# Side-chain recognition between a minibinder and a TolB family protein

The target was a TolB family protein from Nocardiaceae, possibly a single domain of it, and its partner was an 85-residue minibinder.

Target sequence: MSFDDGYGQIFVMNEDGTGLRQVTPTVTGEMSDTRYANYASISPDGSSIAYTRNGRFIESVDLESGDSRTLYEGGYQPTFSPDGSTIAFTSPYGISAMKVDGSEVRLLAREESAFGATFTPDGTQVVFNIGGYIVAVPAAGGESRVVLRDHFWNADPVFTPDGSTVVFSSNRGGNNGSELYSMSATGGPITALTDTYAVHPQVNAGGSRIIYNRATTRTGELVTDIVNYERSELATMNLDGTDQVRLIPQSITAQDASFGGGRP

Starting binder sequence: MPLPPNARLVRRFVFEDRDGELLVVGIYRDKETGKLYVVFVYVADPDRWAVYELAKNAHVVGAMMTPDEDVKVITSSGEVYTLKR

Predicted complex (target, then binder):
């Protein structure tokens, strides 16, 4: 799986937190370093990572060779399709898709405030956030539809591998917070998964665990709101929100995880 | 830049425009009051900056580039902060 540290570096590790290594250069200059990398997505076969450089370039790195290349200029927040053939991404004009070699770029949804794209497990839809509601568009192109809209902010949609459940972040718990929630992919009751700050969920290939970002104080206490936020860390839990555990050492800031190499 | 002396960086975004100029966006938290600040600064021209104080309840949900290559920061309450290119 991949993640970034919030300081411009991309890392990989195994789902159990072992095998941690850095795969993009260390950012050494705060303001002048042109190698700032974030928003990593690992390919379904685990062979490469697509990521954002400087909020403008989509790049890829080959995990065996360490070689990188630019795929596209004018996009960010890349995500692989489940079959690994397509990348969806954000641009200034909305949500777009391209082949993994950077060719055949097309606009899927014209929305200047759209972001946070992910594919449904069957690869037929791209799901993203607009203005605090969750929207889907056919990956082949077509009309968008609302997945979730209410008076709360709703973002970070991901599906279980069987496509039956959506996990998402929302401010519906109040207190300047964000927590994780689930609902049926066909709609219905919304269930709280966390009662502390949590964002950016992903589901592992087996559909058994959610990996997510949570926030702590400097000394590692979980927080409920952004005001007490000192650190971001990766954690895992069951699909029902039980068994919440830290995934990597507290000394490493980590965010925006992506699974690969074991997807069904 | 008018930041409290105890402000700490919480999150950073980096954007490169079509001319290769870097804009850094920093989200800072005043450790004493808990107030959040959004700071925009151009790397090559540090006199081009903006600082905004967020409401205590605001949550930064993201930053993105517009078609005009301005950068905007969006909060969970729908507020938008920008520094024009």
């Amino acid at each position: 799986m991949s993640f970034d540290d919030g300081y411009g570096q991309i890392f990989v590790m195994n789902e159990d937190g072992t095998g941690l290594r850095q795969v993009t250069p260390t950012v050494t200059g705060e303001m002048s370093d042109t190698r700032y990398a974030n928003y990593a997505s690992i390919s379904p076969d685990g062979s490469s990572i697509a990521y954002t450089r400087n909020g403008r370039f989509i790049e890829s790195v080959d995990l065996e060779s360490g070689d990188s290349r630019t795929l596209y200029e004018g996009g960010y927040q890349p995500t692989f399709s489940p079959d690994g053939s397509t990348i969806a991404f954000t641009s200034p004009y909305g949500i777009s898709a391209m082949k993994v070699d950077g060719s055949e770029v097309r606009l899927l949804a014209r929305e200047e405030s759209a972001f946070g794209a992910t594919f449904t497990p069957d690869g037929t839809q791209v799901v993203f956030n607009i203005g605090g509601y969750i929207v889907a568009v056919p990956a082949a192109g077509g009309e968008s539809r609302v997945v979730l809209r209410d008076h709360f902010w709703n973002a970070d949609p991901v599906f279980t591998p069987d496509g039956s459940t959506v996990v998402f972040s929302s401010n519906r718990g109040g207190n300047n917070g964000s927590e994780l929630y689930s609902m049926s992919a066909t709609g219905g009751p919304i269930t709280a998964l966390t009662d502390t700050y949590a964002v950016h969920p992903q589901v592992n290939a087996g559909g058994s665990r959610i990996i997510y970002n949570r926030a702590t104080t400097r000394t590692g206490e979980l927080v409920t709101d952004i005001v007490n936020y000192e650190r971001s860390e990766l954690a895992t839990m069951n699909l029902d929100g039980t068994d919440q555990v830290r995934l990597i050492p507290q000394s490493i800031t980590a965010q925006d995880a992506s699974f690969g190499g074991g997807r069904p | 830049m008018p930041l409290p002396p105890n402000a700490r960086l919480v999150r950073r975004f980096v954007f490169e425009d079509r001319d290769g100029e870097l804009l850094v966006v920093g989200i800072y938290r005043d450790k004493e009051t808990g107030k959040l600040y959004v700071v925009f600064v151009y790397v090559a021209d540090p006199d081009r900056w903006a600082v905004y104080e967020l409401a205590k309840n605001a949550h930064v949900v993201g930053a993105m580039m517009t078609p005009d290559e301005d950068v905007k920061v969006i909060t969970s309450s729908g507020e938008v902060y920008t520094l024009k290119r």

The site was made largely of loops. It offered the binder aromatic side chains such as Y36, Y39, Y76, F115 and W153, an exposed stretch of backbone from N54 to R56, a short helix carrying I226 and V227, and charges at R56, E112 and E230.

All structures and binding outcomes described here were computed, and none was measured. Each design was made from the best one so far, called the working design, and compared with it. Substitutions always refer to the binder.

## 1. P46E

Swapped into the working design, P46E left predicted binding about the same. Neither proline nor glutamate at this loop position made a lasting contact, so the new charge probably faced solvent. Elsewhere, binder L22 lost its contact with target N54. The starting sequence remained the working design.

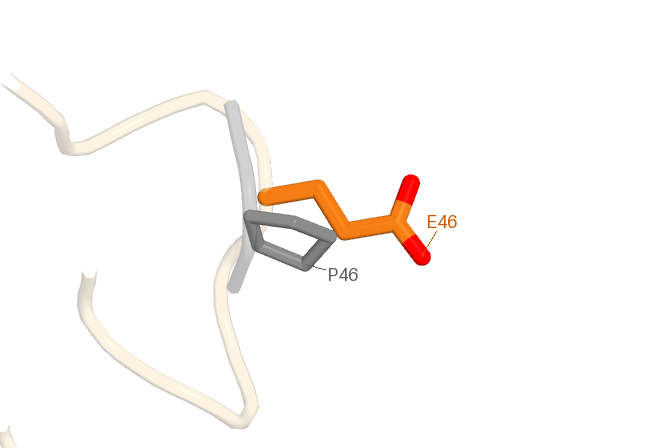
P46E is shown with the old side chain in gray and the new one in orange; target residues, blue in the close-ups, are too distant to appear here. The close-ups each come from a single predicted structure, whose polar contacts are dashed; only those that persist from model to model count as bonds in the text.

## 2. V43M/M64A

For V43M/M64A, the computed verdict was destabilizing for binding. Binder V43, in a loop, had rested against target M31, while M64, in strand 5, had lain against target Y76, S113 and F115. The variant could not be placed reliably on the target. Alanine may have left a gap between the aromatic rings, or the longer methionine may have crowded target M31. The pair was dropped.

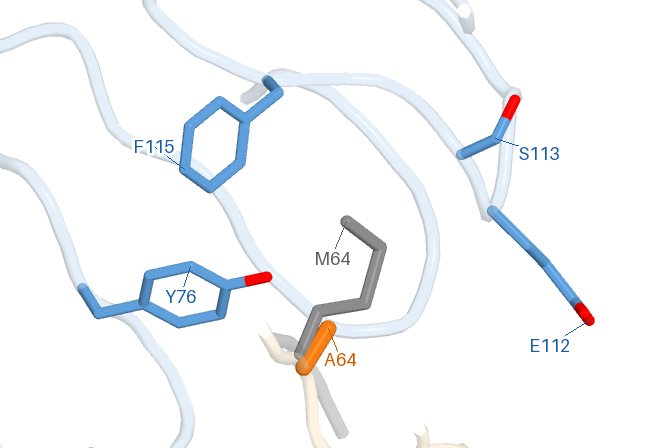
M64A is shown with target Y76, E112, S113 and F115.

## 3. R12A/F13Y/K31F

If R12A/F13Y/K31F were made, binding would be expected to suffer severely. In strand 1, binder R12 had lain against target Y36 and hydrogen-bonded to it through the backbone, and F13 had grazed target Y39. Binder loop residue K31 had been close to the like charge of target R218. No dependable bound structure emerged. Alanine could in principle keep the backbone bond but offered little surface to the tyrosine, which was one possible cause. None of the substitutions was kept.

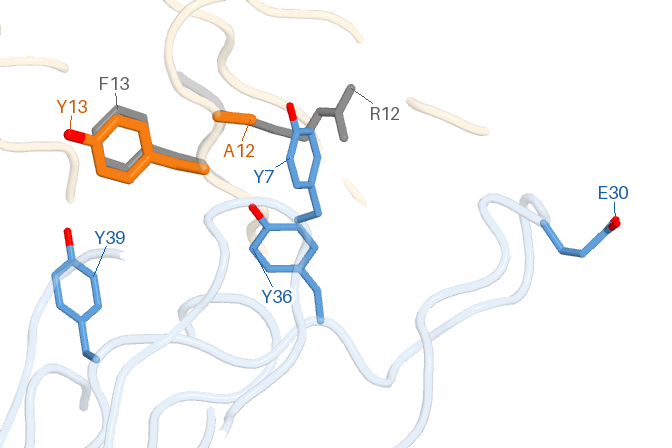
R12A and F13Y are shown with target Y7, E30, Y36 and Y39.

## 4. R8K/F13Y/F15H

Under R8K/F13Y/F15H, the modelled interface became neither stronger nor weaker. All three strand 1 replacements behaved like their predecessors: K8 kept the salt bridge to target E230 and stayed near target R218, Y13 grazed target Y39, and H15 lay over target G55. Binder R11 gained a salt bridge to target D256, and R29 a hydrogen bond to the backbone of target I226, without evident benefit.

The tolerance of F13Y here suggested that R12A or K31F had caused the loss in design 3. The working design was unchanged.

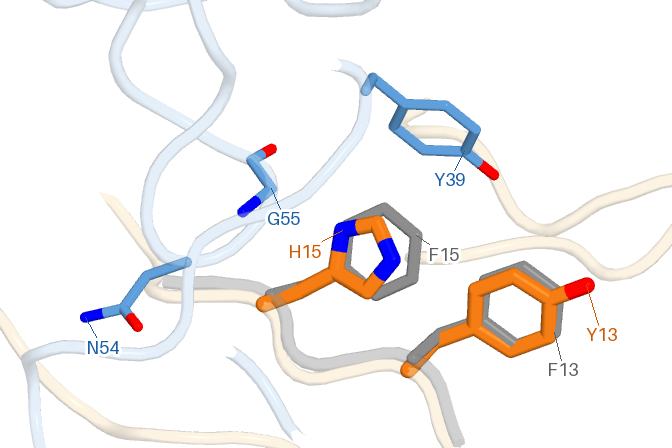
F15H and F13Y are shown with target Y39, N54 and G55.

## 5. V24I

Introducing V24I did not appreciably alter predicted binding. Valine in strand 2 had made no persistent contact, whereas the longer isoleucine reached target M31. Binder K72 also gained a hydrogen bond to the backbone of target E112. These gains may have been offset by the loss of binder R8's salt bridge and of packing by L36 and M64. Valine was retained.

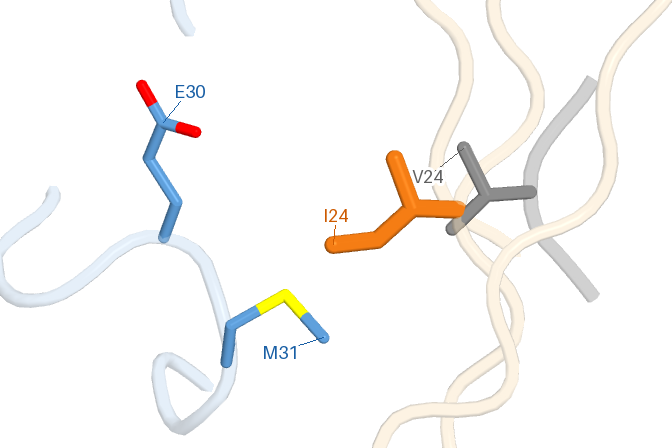
V24I is shown with target E30 and M31.

## 6. F13L/R18N

The pair F13L/R18N was computed to be neutral for binding. Binder L13 brushed target Y36 and N38 instead of Y39, so this position seemed not to need a ring. In the following loop, N18 hydrogen-bonded to target R56, which arginine had only skimmed. Replacing a like charge with a hydrogen-bond partner was chemically reasonable, but an exposed bond competes with water and may contribute little. The pair was not adopted.

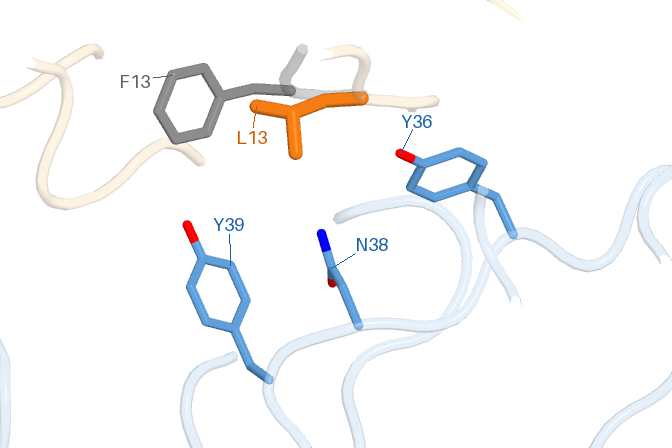
F13L is shown with target Y36, N38 and Y39.

## 7. F13Y/R18K

Were F13Y/R18K made, binding would be expected to stay much as it was. Binder Y13 made glancing contact with target Y36 and Y39, and K18, like arginine, stayed at the fringe of target R56. The salt bridge from binder R11 to target D256 reappeared, again without advantage. Both substituted positions looked peripheral, and the working design stood.

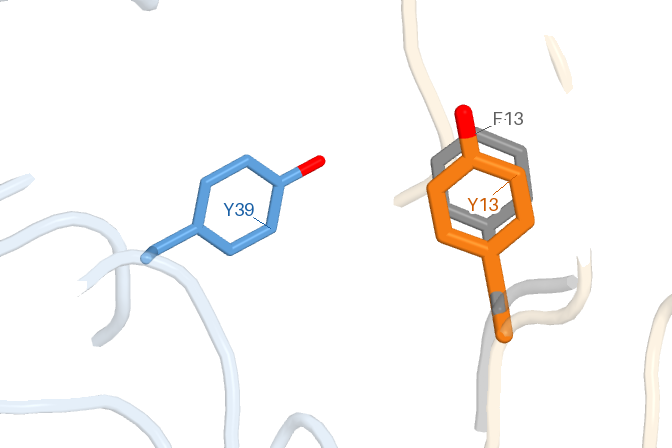
F13Y is shown with target Y39.

## 8. R29K/E69Y

Under R29K/E69Y, the predicted interface became much weaker. Binder R29, in strand 2, had lain against target V227, hydrogen-bonded to the backbone of V227 and Y229, and paired with E230. Binder E69, in strand 6, had formed a salt bridge with target R56.

The variant had no trustworthy bound arrangement. Lysine keeps the charge but lacks arginine's broad, planar set of hydrogen-bond donors, and tyrosine cannot replace a carboxylate in an ion pair. Either could have been responsible, and both were discarded.

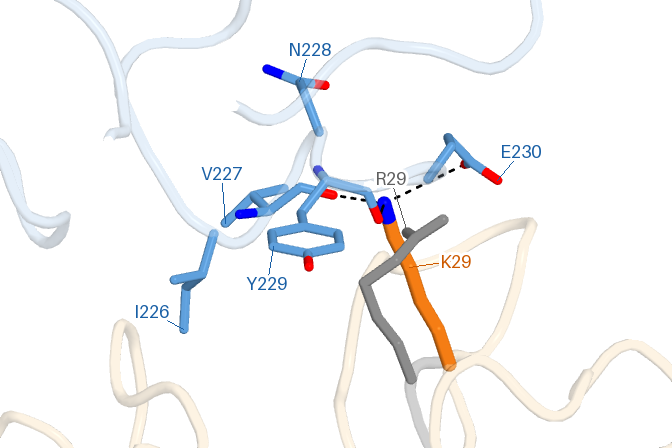
R29K is shown with target I226, V227, N228, Y229 and E230.

## 9. A58I

Placed in the working design, A58I made little difference to predicted binding. Isoleucine at this loop position only grazed target I226, as alanine had, so the extra hydrophobic bulk apparently found nothing to fill. Contacts elsewhere were traded, with binder I74 gaining target F115, for example, and L36 losing target I226. Alanine was retained.

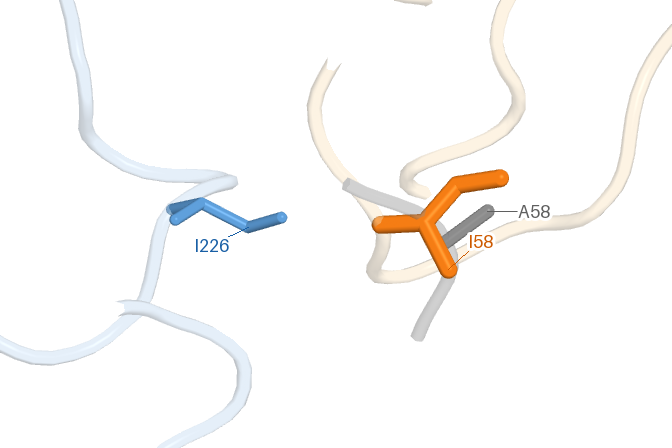
A58I is shown with target I226.

## 10. I74K

The computed verdict on I74K was destabilizing. Binder I74, in strand 6, had only lightly touched target S113 and W153, yet the lysine variant could not be positioned with confidence. Such slight contacts did not explain the loss on their own. A charge may have been costly beside this aromatic patch, or the β-branched isoleucine may have helped hold its strand in shape. Isoleucine stayed.

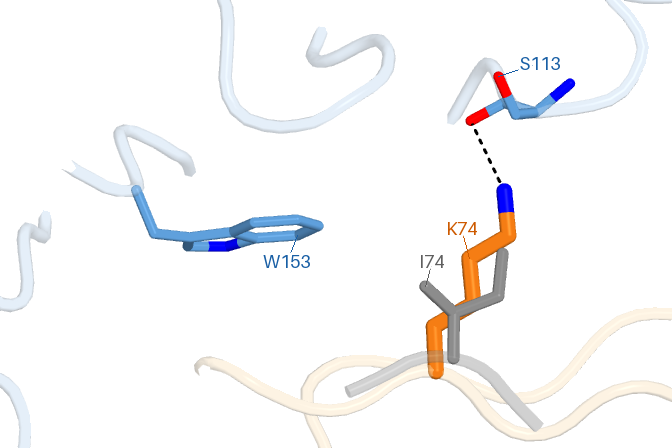
I74K is shown with target S113 and W153.

## 11. E16P/K56W/P67A

If E16P/K56W/P67A were made, binding would be expected to be badly compromised. Binder E16, in strand 1, had paired backbone to backbone with target N54, made further hydrogen bonds to N54 and R56, and lain against R56 and F57. In the binder's loops, K56 had no lasting contact, while P67 had rested on target P92, Y93 and E112.

No reliable complex was obtained. Proline lacks an amide hydrogen and disrupts strand pairing, which made E16P the likeliest cause, although it was not tested alone. The set was rejected.

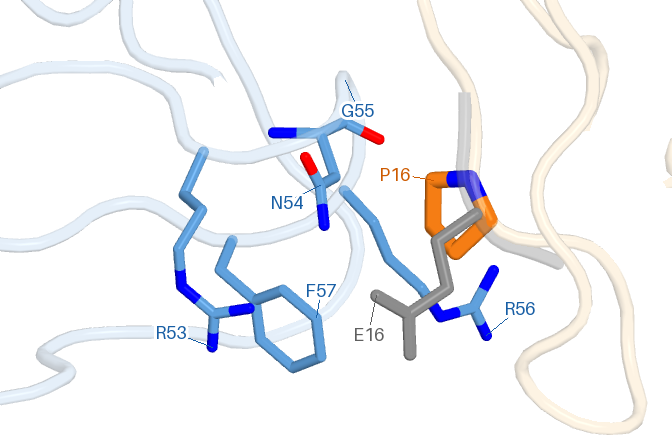
E16P, laid onto the working design's pose, is shown with target R53, N54, G55, R56 and F57.

## 12. M65L

Under M65L, the predicted interface became stronger. This strand 5 residue kept its backbone hydrogen bond to target Y76 but no longer packed against P92. Binder K72 gained a hydrogen bond to the backbone of target E112 and I74 settled against target F115, while binder R8, V10 and L36 lost contacts with target E230, Y229 and I226, respectively.

The same gains had appeared in neutral design 9, so the contacts did not account for the improvement. The less flexible leucine may have steadied the strand. This variant became the working design.

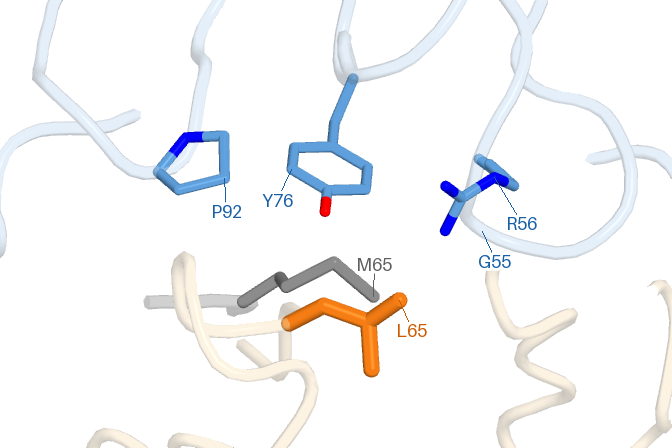
M65L is shown with target G55, R56, Y76 and P92.

## 13. G62F/P67R/K72R

Swapped into the working design, G62F/P67R/K72R greatly boosted predicted binding. Binder G62, in strand 5, had scarcely reached target Y39, whereas phenylalanine nestled among target Y39, Y76, Q77, T90 and F115. Its ring appeared to fill a largely aromatic pocket that glycine had left empty.

In the nearby loop, R67 preserved proline's contacts with target P92 and Y93. In strand 6, R72 kept lysine's hydrogen bond to the backbone of target E112 and added packing and a salt bridge with that residue. Elsewhere, binder F15 gained target Y76 and M64 gained target S91 and P92, while E16, R29 and H59 each gave up an interaction.

Pocket filling and charge pairing were both plausible contributors, but their shares could not be separated. All three substitutions were carried forward.

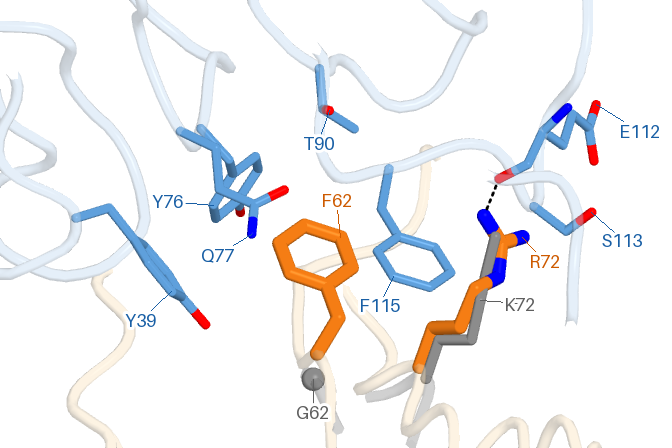
G62F and K72R are shown with target Y39, Y76, Q77, T90, E112, S113 and F115.

## 14. A63W

The single substitution A63W was computed to be strongly destabilizing for binding. Alanine, next to F62 in strand 5, had lightly touched target Y39 and Y76. Tryptophan packed against Y39, and binder E16, L22 and V24 picked up contacts. However, binder F15 lost target Y76, M64 lost target S91, and R72 lost its salt bridge to target E112. The bulky indole probably shifted the binder out of a better fit. Alanine was retained.

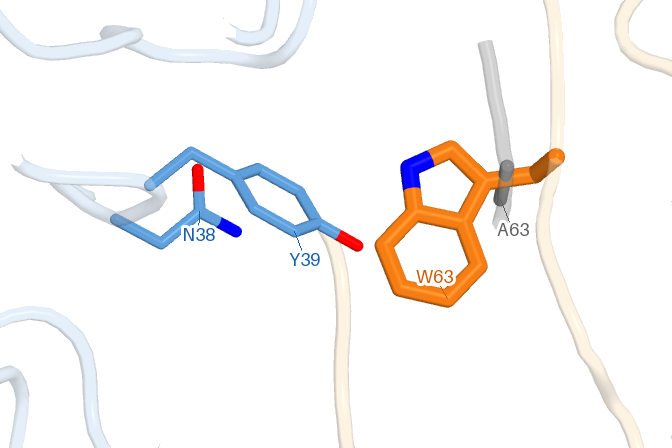
A63W is shown with target N38 and Y39.

## 15. V61A/T75V

If V61A/T75V were made, binding would be expected to improve. In strand 5, binder A61 still lay against target F115 and W153, as valine had. In strand 6, V75 only skimmed target W153, like threonine before it. Binder I74 now packed against W153, H59 regained a hydrogen bond to target Y197, and R8 was no longer close to the like charge of target R218.

The smaller residue at 61 may have let the binder sit closer, and valine at 75 may have suited its strand or nonpolar surroundings. Neither was tested alone, and both entered the working design.

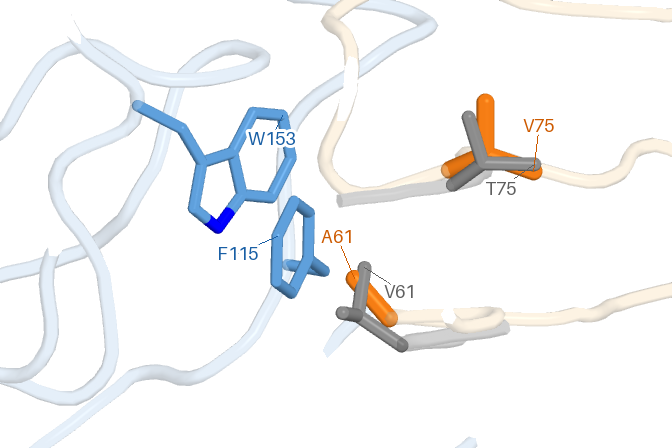
V61A and T75V are shown with target F115 and W153.

## 16. F62L/E69M

Under F62L/E69M, the modelled interface became far weaker, and no credible bound structure was found. Leucine offered less surface than binder F62 and no flat ring for the pocket lined by target Y39, Y76 and F115. Methionine at 69 removed the charge that had paired with target R56. Either loss could have mattered, and the working design was kept.

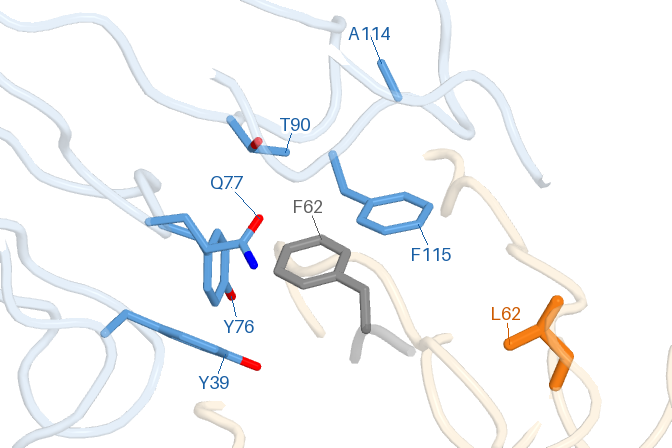
F62L, laid onto the working design's pose, is shown with target Y39, Y76, Q77, T90, A114 and F115.

## The resulting binder

The best design overall was design 15, which carried V61A/G62F/M65L/P67R/K72R/T75V. It was predicted to bind far better than the starting binder, with a confidently modelled interface.

Final binder sequence: MPLPPNARLVRRFVFEDRDGELLVVGIYRDKETGKLYVVFVYVADPDRWAVYELAKNAHVAFAMLTRDEDVRVIVSSGEVYTLKR

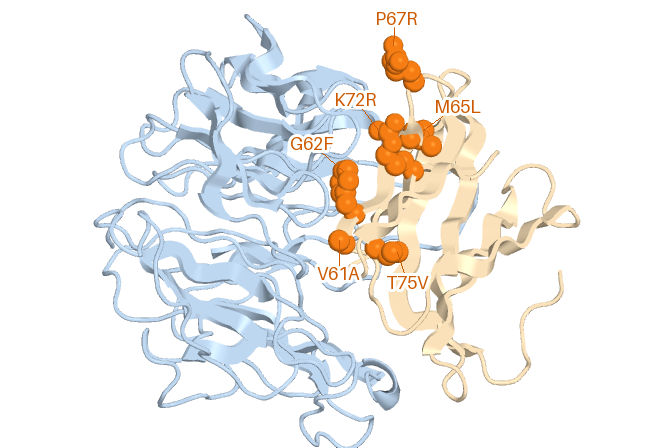
The whole final complex is shown with the target in pale blue, the binder in pale orange and the side chains that differ from the start as orange spheres.

## What this target asks of a binder

The predictions favored a nonpolar face on binder strands 5 and 6, matched in size to the target's aromatic surface. It had phenylalanine at 62 in the pocket formed by target Y39, Y76, Q77, T90 and F115, with small residues at 61 and 63. Binder M64 lay against target Y76 and P92, L65 bonded to Y76 through its backbone, and I74 covered target F115 and W153.

Around this face, the favored design had R72 paired with target E112, E69 with target R56, and R67 resting on target P92 and Y93. Strand 1 supplied backbone hydrogen bonds from binder R12, V14 and E16 to target Y36, G55 and N54. Much of this side-chain evidence came from combined substitutions, whereas leucine at 65 was favored on its own.

The predictions most directly disfavored tryptophan at 63 and lysine at 74. Less certainly, they argued against proline in strand 1, trimming R12, F62 or M64, and replacing R29 or E69. The substitutions tried at binder positions 13, 18, 24, 46 and 58 brought no predicted benefit, even when they added a contact.